Student: An arginine stands out among the mostly uncharged residues of this site, on a winged helix-turn-helix domain-containing protein from Pseudomonas.

The target sequence is MPVPTYDQFIEPILRFLAAHPEGAIAGEAHEAAAVTLGLSEAQRQETISSGQATYKSRSGWAHDRVRSMNPTF

The starting antibody Fv is VH: QVQLQQPGAELVKPGTSMKLSCKASGYTFTSNNMHWVKQRPGQGLEWIGMISLGSGATKYNENFKSKATLTVDKSSSTAYMQFSSLTSEDSAVYYCVRPADLLSLLYGQFDYWGQGTTLTVSS VL: DIVLTQSPASLAVSLGQRATISCRASESDPFGEFNGLHWYQQKPGQPPKLLIFRASKLQSGIPVRFSGSGSRTDFTLTINPVEADDVATYYCHQYFGNPPTFGSGTKLEIK

Predicted starting complex, target first:
């Protein structure tokens, strides 16, 4: 099973941020999204060419998109 | 039941300032935004900006940044848009607009619209 | 600003026929496949009403004869079959660029 696409991380990220109005560390939001999407250990170990975990890269893009569209996050 | 109440019409003279109101009822979550949209007669729709109903944080269309100021009074569930120095170009219908849920907020789906305030700036 | 070019500006369609309205964006979403493109119906003296959201999803309470399609820069609203109640102006709306913008509108009439 491939790592979920960037757009599939958007809703889990959004829901996490909405539940944490006090602010959240980026890693916590990305990990919460991985849990919500049910990522396997193999999916978590997949990397992009830079060596970054693919799921962290994609959830980071989703996080940036959510913040750019919504001033409350 | 979500409702956005706006005054129906306002008539004002050029050069004055004025504050339009939008009273929300049926408000469902603190992270939601209120958007404002302008429509001139026979013209399209223009997005003015948005304000977080929870934090008061704002984002403006650059074309309106010197014209409009968005505020919210949480105790009365009322959003406001204040104009600086009105001109005839400000004559339009002004809508307040609210997303229905978190996904609507994210994707900018404008689910709930007020009936609009018709602002006439005339000497 | 992202310009949404709607075509045609107006159209007249016989009852029971298909109406097709095009919306072309001058830019696509820089973050990929984020479909923040919506369609609204507006009748005289009323606010716009959401019909289709995220390019193709039907809003609750809207008849299935309304449909949307497209991605990236090219989007279409289809009304099939057209009914008398559909006389209105239709707007596309993008939220994937900053600022959000609306198309110039398409007026639908019955001929």
């Amino acid at each position: 099973m491939p790592v979920p696409t960037y757009d599939q991380f958007i809703e889990p990220i959004l829901r996490f941020l909405a539940a944490h109005p006090e602010g959240a560390i980026a890693g916590e939001a990305h990990e919460a999204a991985a849990v919500t999407l049910g990522l396997s250990e193999a999916q978590r170990q997949e990397t992009i060419s830079s060596g970054q975990a693919t799921y962290k890269s994609r959830s980071g893009w989703a996080h940036d998109r959510v913040r750019s569209m919504n001033p409350t996050f | 039941q979500v409702q956005l109440q706006q005054p129906g019409a306002e008539l004002v003279k050029p050069g004055t300032s004025m504050k339009l109101s939008c009273k929300a009822s049926g408000y469902t979550f603190t992270s939601n935004n209120m958007h404002w949209v302008k429509q001139r007669p026979g013209q399209g729709l223009e997005w003015i900006g948005m304000i977080s109903l929870g934090s008061g944080a704002t984002k403006y269309n650059e074309n309106f940044k010197s014209k409009a100021t968005l505020t919210v009074d949480k105790s009365s569930s009322t959003a406001y848009m204040q104009f600086s120095s009105l001109t005839s170009e400000d004559s339009a219908v002004y809508y307040c607009v609210r997303p229905a849920d978190l996904l609507s907020l994210l994707y900018g789906q404008f689910d709930y619209w007020g009936q609009g305030t018709t602002l006439t700036v005339s000497s | 600003d992202i310009v949404l070019t709607q075509s045609p500006a107006s159209l007249a369609v016989s009852l029971g026929q298909r109406a097709t309205i095009s919306c072309r964006a001058s830019e696509s979403d820089p973050f990929g496949e984020f479909n923040g493109l919506h369609w609204y119906q507006q009748k005289p003296g009323q606010p716009p009403k959401l019909l289709i959201f995220r390019a193709s999803k039907l809003q609750s309470g809207i008849p299935v004869r309304f449909s949307g399609s497209g991605s990236r820069t090219d989007f279409t609203l289809t009304i099939n079959p057209v009914e008398a109640d559909d006389v209105a102006t239709y707007y596309c709306h993008q939220y994937f660029g900053n600022p959000p913008t609306f198309g110039s509108g398409t007026k639908l009439e019955i001929k």

What meets that arginine?

Tutor: Target R65 forms a salt bridge with light D29 and lies against light F31 and light F34. Numbering is sequential along each chain, and residues not marked heavy or light are the target's. Every structure and effect on binding here comes from computation, not experiment.

Student: The start is our reference. Heavy G54, in CDR-H2, has no steady target contact. Is heavy G54→K predicted to bind more strongly or more weakly?

Tutor: More weakly. No reliable pose emerges, so contacts cannot say why.

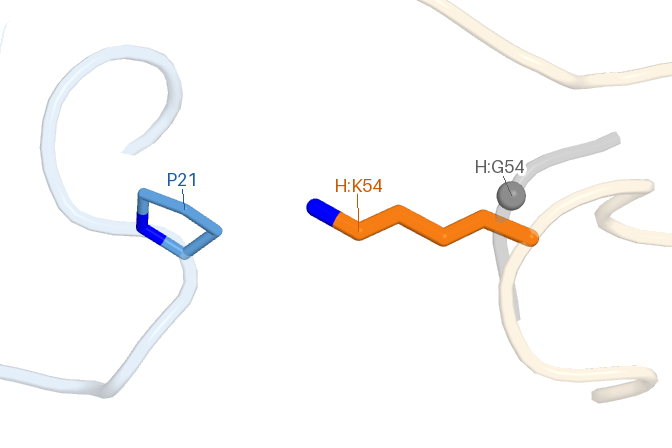
Heavy G54→K near P21, with the old side chain gray, the new one orange and target residues blue. Only one of the repeated predictions is pictured each time, with dashes for its possible hydrogen bonds; the discussion ignores those that don't recur across predictions.

Student: Light F96, in CDR-L3, hydrogen-bonds to R65 through its backbone. What is the predicted impact of light F96→S?

Tutor: Negligible, most likely. The bond survives, presumably because it needs no particular side chain, although light F34 loses I10 and R65.

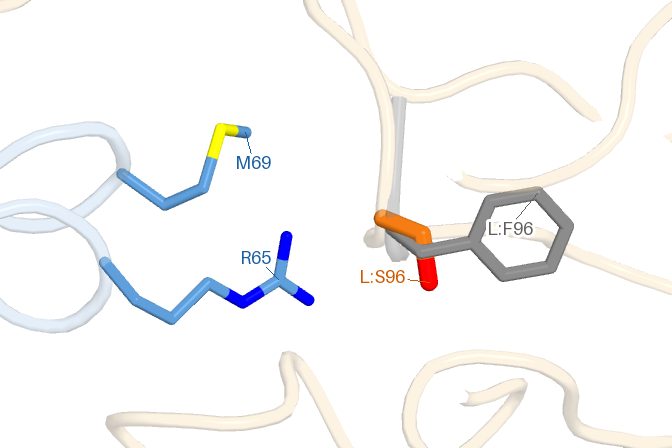
Light F96→S with R65 and M69.

Student: Light G36, in CDR-L1, makes no lasting contact. Does light G36→S favor or disfavor the modelled complex?

Tutor: It favors it, and this design becomes the reference. Serine makes no lasting contact either; perhaps it steadies the loop.

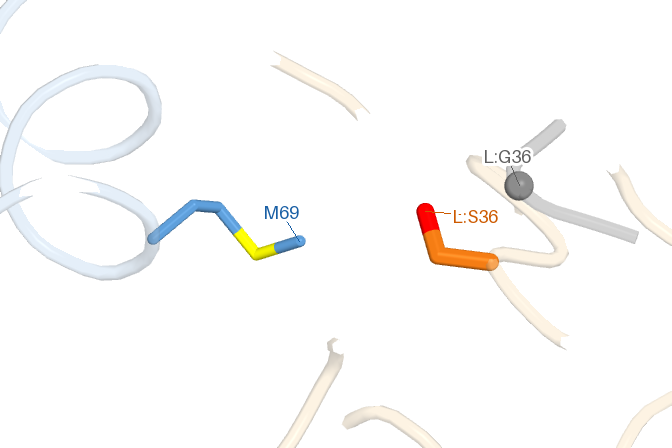
Light G36→S near M69.

Student: Heavy L106, in CDR-H3, touches L14 and V66, and its backbone bonds to N70. Light F31 touches R65, and its backbone bonds to Y6. Should heavy L106→P with light F31→N enhance or reduce affinity?

Tutor: They are expected to reduce it greatly, leaving no trustworthy pose. Proline constrains the backbone and asparagine removes an aromatic surface; either could be responsible.

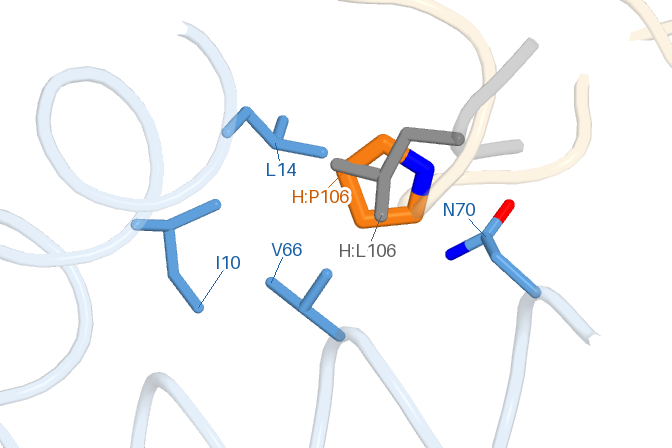
Heavy L106→P with I10, L14, V66 and N70.

Student: Light S36 stays clear of the target. Is light S36→I a predicted upgrade?

Tutor: No, a downgrade. Isoleucine grazes R65 and M69, and some contacts form elsewhere, but light F34 loses R65 and heavy S31 loses A18. The position seems to suit a small side chain better than a branched one.

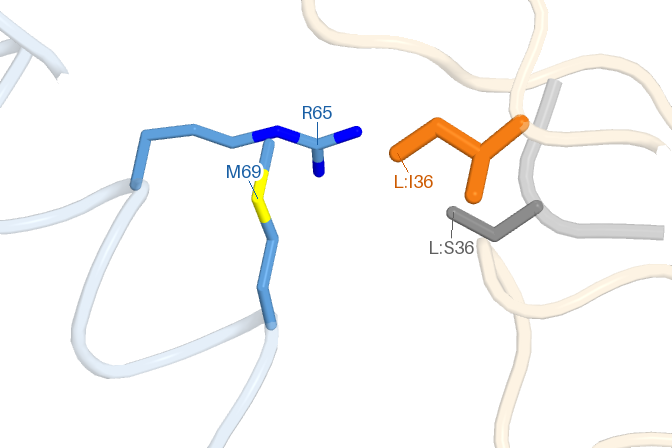
Light S36→I with R65 and M69.

Student: Heavy S55 just brushes P21 and T72. Is heavy S55→N stronger or weaker in the predictions?

Tutor: Neither; it is about equivalent, so the reference stands. Asparagine hydrogen-bonds to both residues' backbones, perhaps only replacing bonds to water.

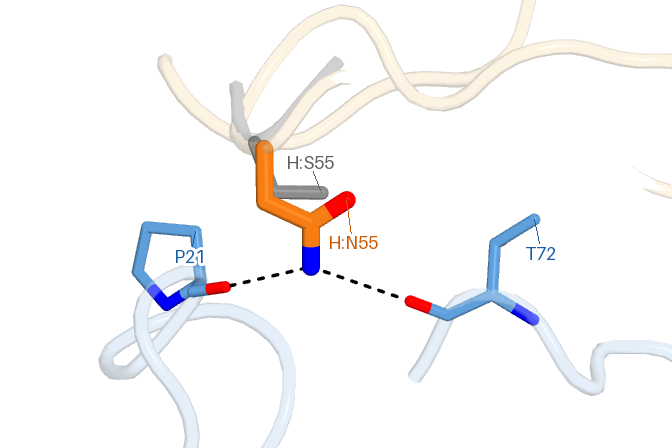
Heavy S55→N with P21 and T72.

Student: Heavy G54 still lacks a steady partner. What impact is predicted for heavy G54→K now that light S36 is present?

Tutor: Strongly negative, again without a dependable pose. The loop may need glycine's flexibility or small size.

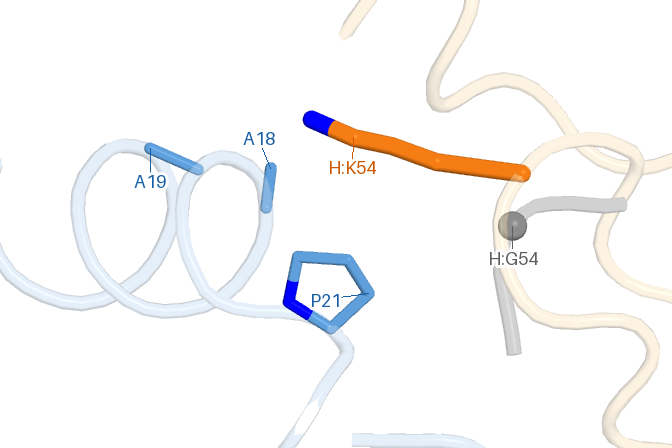
Heavy G54→K near A18, A19 and P21.

Student: Heavy A57 rests against T72. Does pairing heavy A57→G with heavy G54→K, at that contact-free glycine, favor the modelled complex?

Tutor: It disfavors it sharply, and the pose remains uncertain. A nearby glycine does not rescue the lysine, and its own effect cannot be separated.

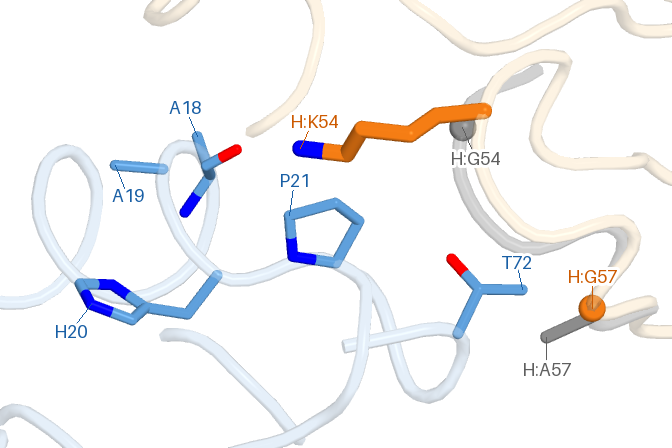
Heavy A57→G and heavy G54→K laid onto the reference pose, with A18, A19, H20, P21 and T72.

Student: Light F34 lies against I10 and R65. Is light F34→Y expected to enhance or reduce affinity?

Tutor: To reduce it. Tyrosine keeps both contacts and adds D7, but light E33 now sits near D7, and heavy S31 loses its bond to the A18 backbone. Repulsion between the two acids may contribute.

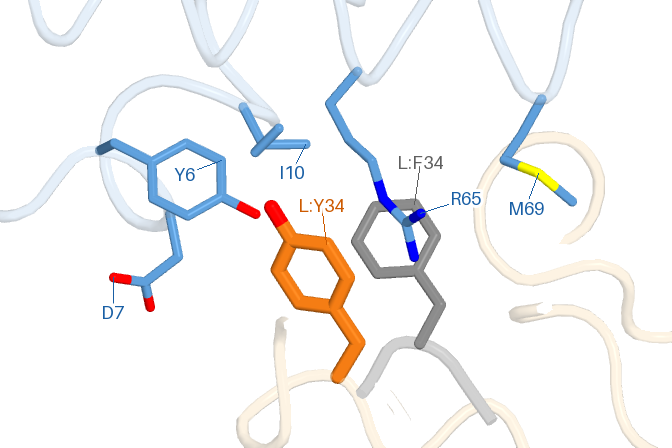
Light F34→Y with Y6, D7, I10, R65 and M69.

Student: Light G32, in the same loop, has no regular contact. Is light G32→W a computed upgrade?

Tutor: No, a downgrade. Tryptophan finds no partner, and light E33 again approaches D7, suggesting an unhelpful shift of the loop.

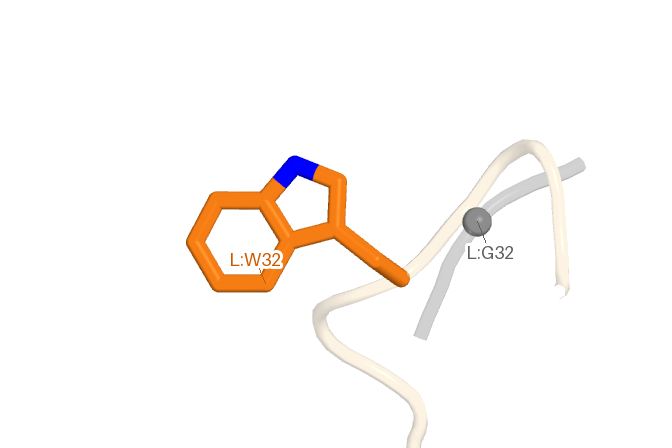
Light G32→W, with no target residue close enough to draw.

Student: Heavy S52 touches T72, while heavy L103 only skims E11 and L14. With heavy S52→N and heavy L103→M, is predicted binding stronger or weaker?

Tutor: Stronger, and both enter the reference. Asparagine adds a hydrogen bond to the T72 backbone, and flexible methionine settles against E11. Light N98 gains M69, while heavy L106 loses L14. Either replacement could account for the gain.

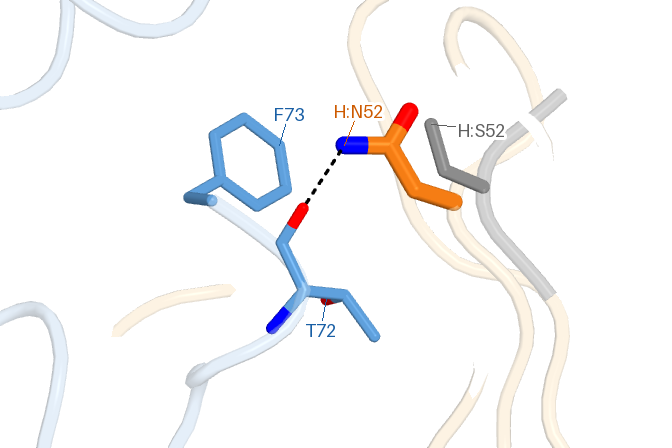
Heavy S52→N with T72 and F73.

Student: Heavy S55 now contacts P21. Light N98 touches M69 and bonds to the S68 backbone. What is the predicted impact of heavy S55→N with light N98→I?

Tutor: Positive, most likely, giving a new reference. Asparagine bonds to the P21 backbone; isoleucine gives up the S68 bond but covers M69 and P71, both nonpolar. Heavy S55→N alone was neutral, which hints at isoleucine, but that was in a different background.

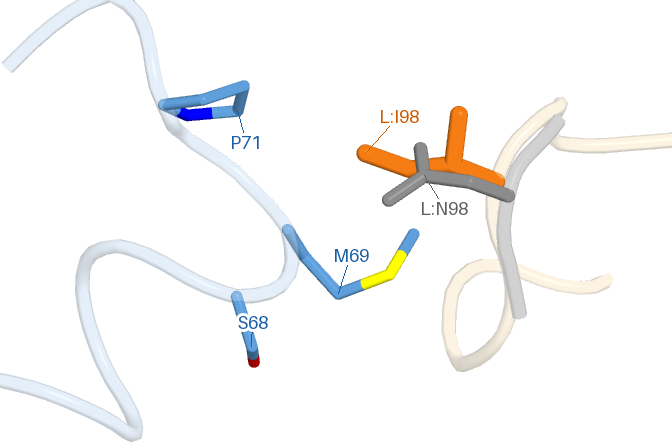
Light N98→I with S68, M69 and P71.

Student: Heavy N55 has that P21 bond. Light Y95 lies against M69 and hydrogen-bonds to its backbone and to N70. Do heavy N55→S and light Y95→F favor the modelled complex?

Tutor: They disfavor it. Both still touch their partners, P21 and M69, but those hydrogen bonds vanish. Losing the tyrosine hydroxyl is a plausible cause, though this design does not isolate it.

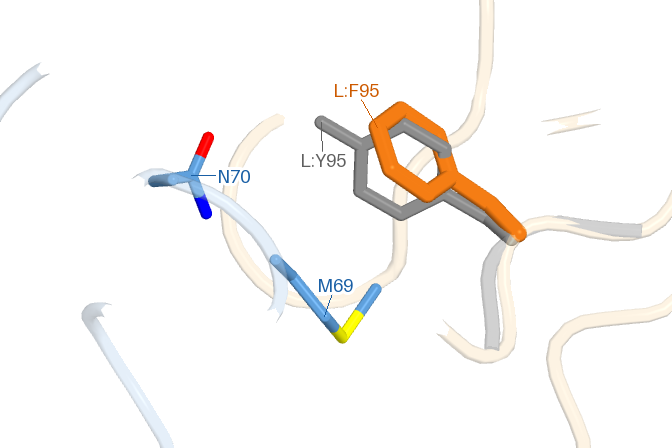
Light Y95→F with M69 and N70.

Student: Heavy L105 nestles among L14, N70 and F73, with its backbone bonded to N70. Is heavy L105→F expected to enhance or reduce affinity?

Tutor: To reduce it greatly. The ring meets the same residues, but the backbone bond goes, heavy N33 loses N70 and F73, and heavy N52 no longer lies against T72. The extra bulk probably displaces the target's loop.

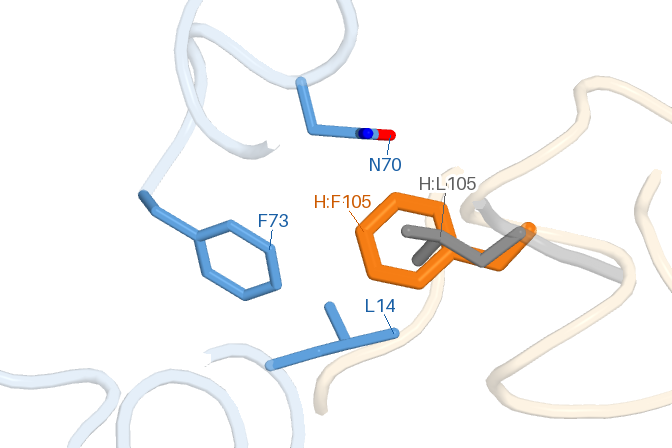
Heavy L105→F with L14, N70 and F73.

Student: Heavy M50 spans P71 and T72. Is heavy M50→V a predicted upgrade?

Tutor: No, a large downgrade. Valine hardly reaches T72, and heavy N33 and heavy N52 suffer the same losses. Methionine's length seems to support this whole patch.

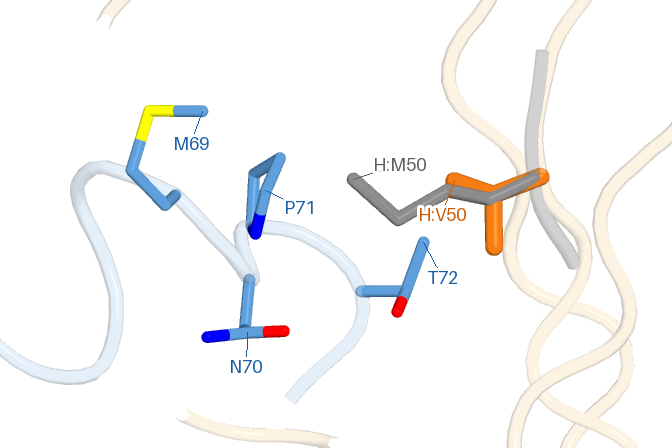
Heavy M50→V with M69, N70, P71 and T72.

Student: Neither light G32 nor light K57, in CDR-L2, steadily touches the target. Are light G32→D and light K57→T predicted to strengthen or weaken binding?

Tutor: To weaken it. Neither gains a contact, while heavy L102 loses A18, and heavy L105 and light Y95 lose contacts with N70. The cause of these distant changes is unclear.

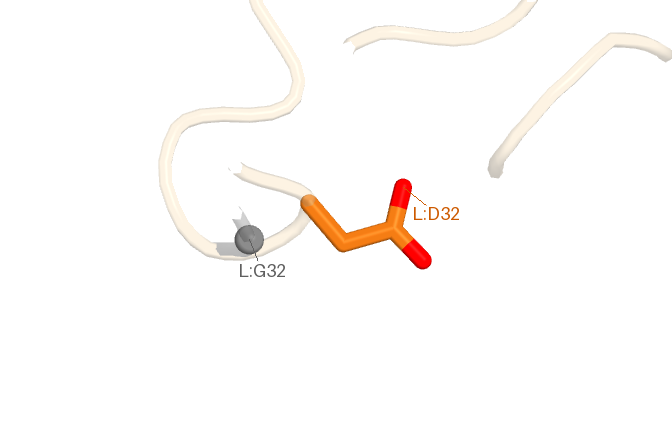
Light G32→D, with no target residue within drawing range.

Student: Which design is best overall?

Tutor: The one carrying heavy S52→N, heavy S55→N, heavy L103→M, light G36→S and light N98→I. It is predicted to bind far better than the start, with a confidently modelled interface.

Its sequence is VH: QVQLQQPGAELVKPGTSMKLSCKASGYTFTSNNMHWVKQRPGQGLEWIGMINLGNGATKYNENFKSKATLTVDKSSSTAYMQFSSLTSEDSAVYYCVRPADLMSLLYGQFDYWGQGTTLTVSS VL: DIVLTQSPASLAVSLGQRATISCRASESDPFGEFNSLHWYQQKPGQPPKLLIFRASKLQSGIPVRFSGSGSRTDFTLTINPVEADDVATYYCHQYFGIPPTFGSGTKLEIK

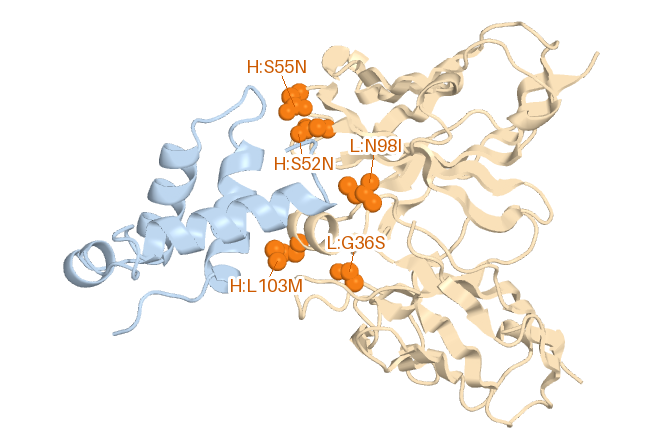
The final complex, with the target pale blue, the binder pale orange and changed side chains as orange spheres.

Student: So what does this target want from a binder?

Tutor: The predictions favor aliphatic side chains against its helices: leucines at heavy 102, 105 and 106 cover I10, L14, A18 and V66, with heavy M103 beside E11. R65 is met by an acid, light D29, and two rings, light F31 and light F34.

From M69 to F73, they favor a mixture: nonpolar reach from heavy M50 and light I98, and hydrogen bonds from heavy N33, heavy N52 and light Y95. Away from direct contact, they favor serine at light 36 and glycine at heavy 54 and light 32.

They argue against enlarging heavy L105, shortening heavy M50, placing lysine at heavy 54, pairing heavy L106→P with light F31→N, and changes that draw light E33 toward D7.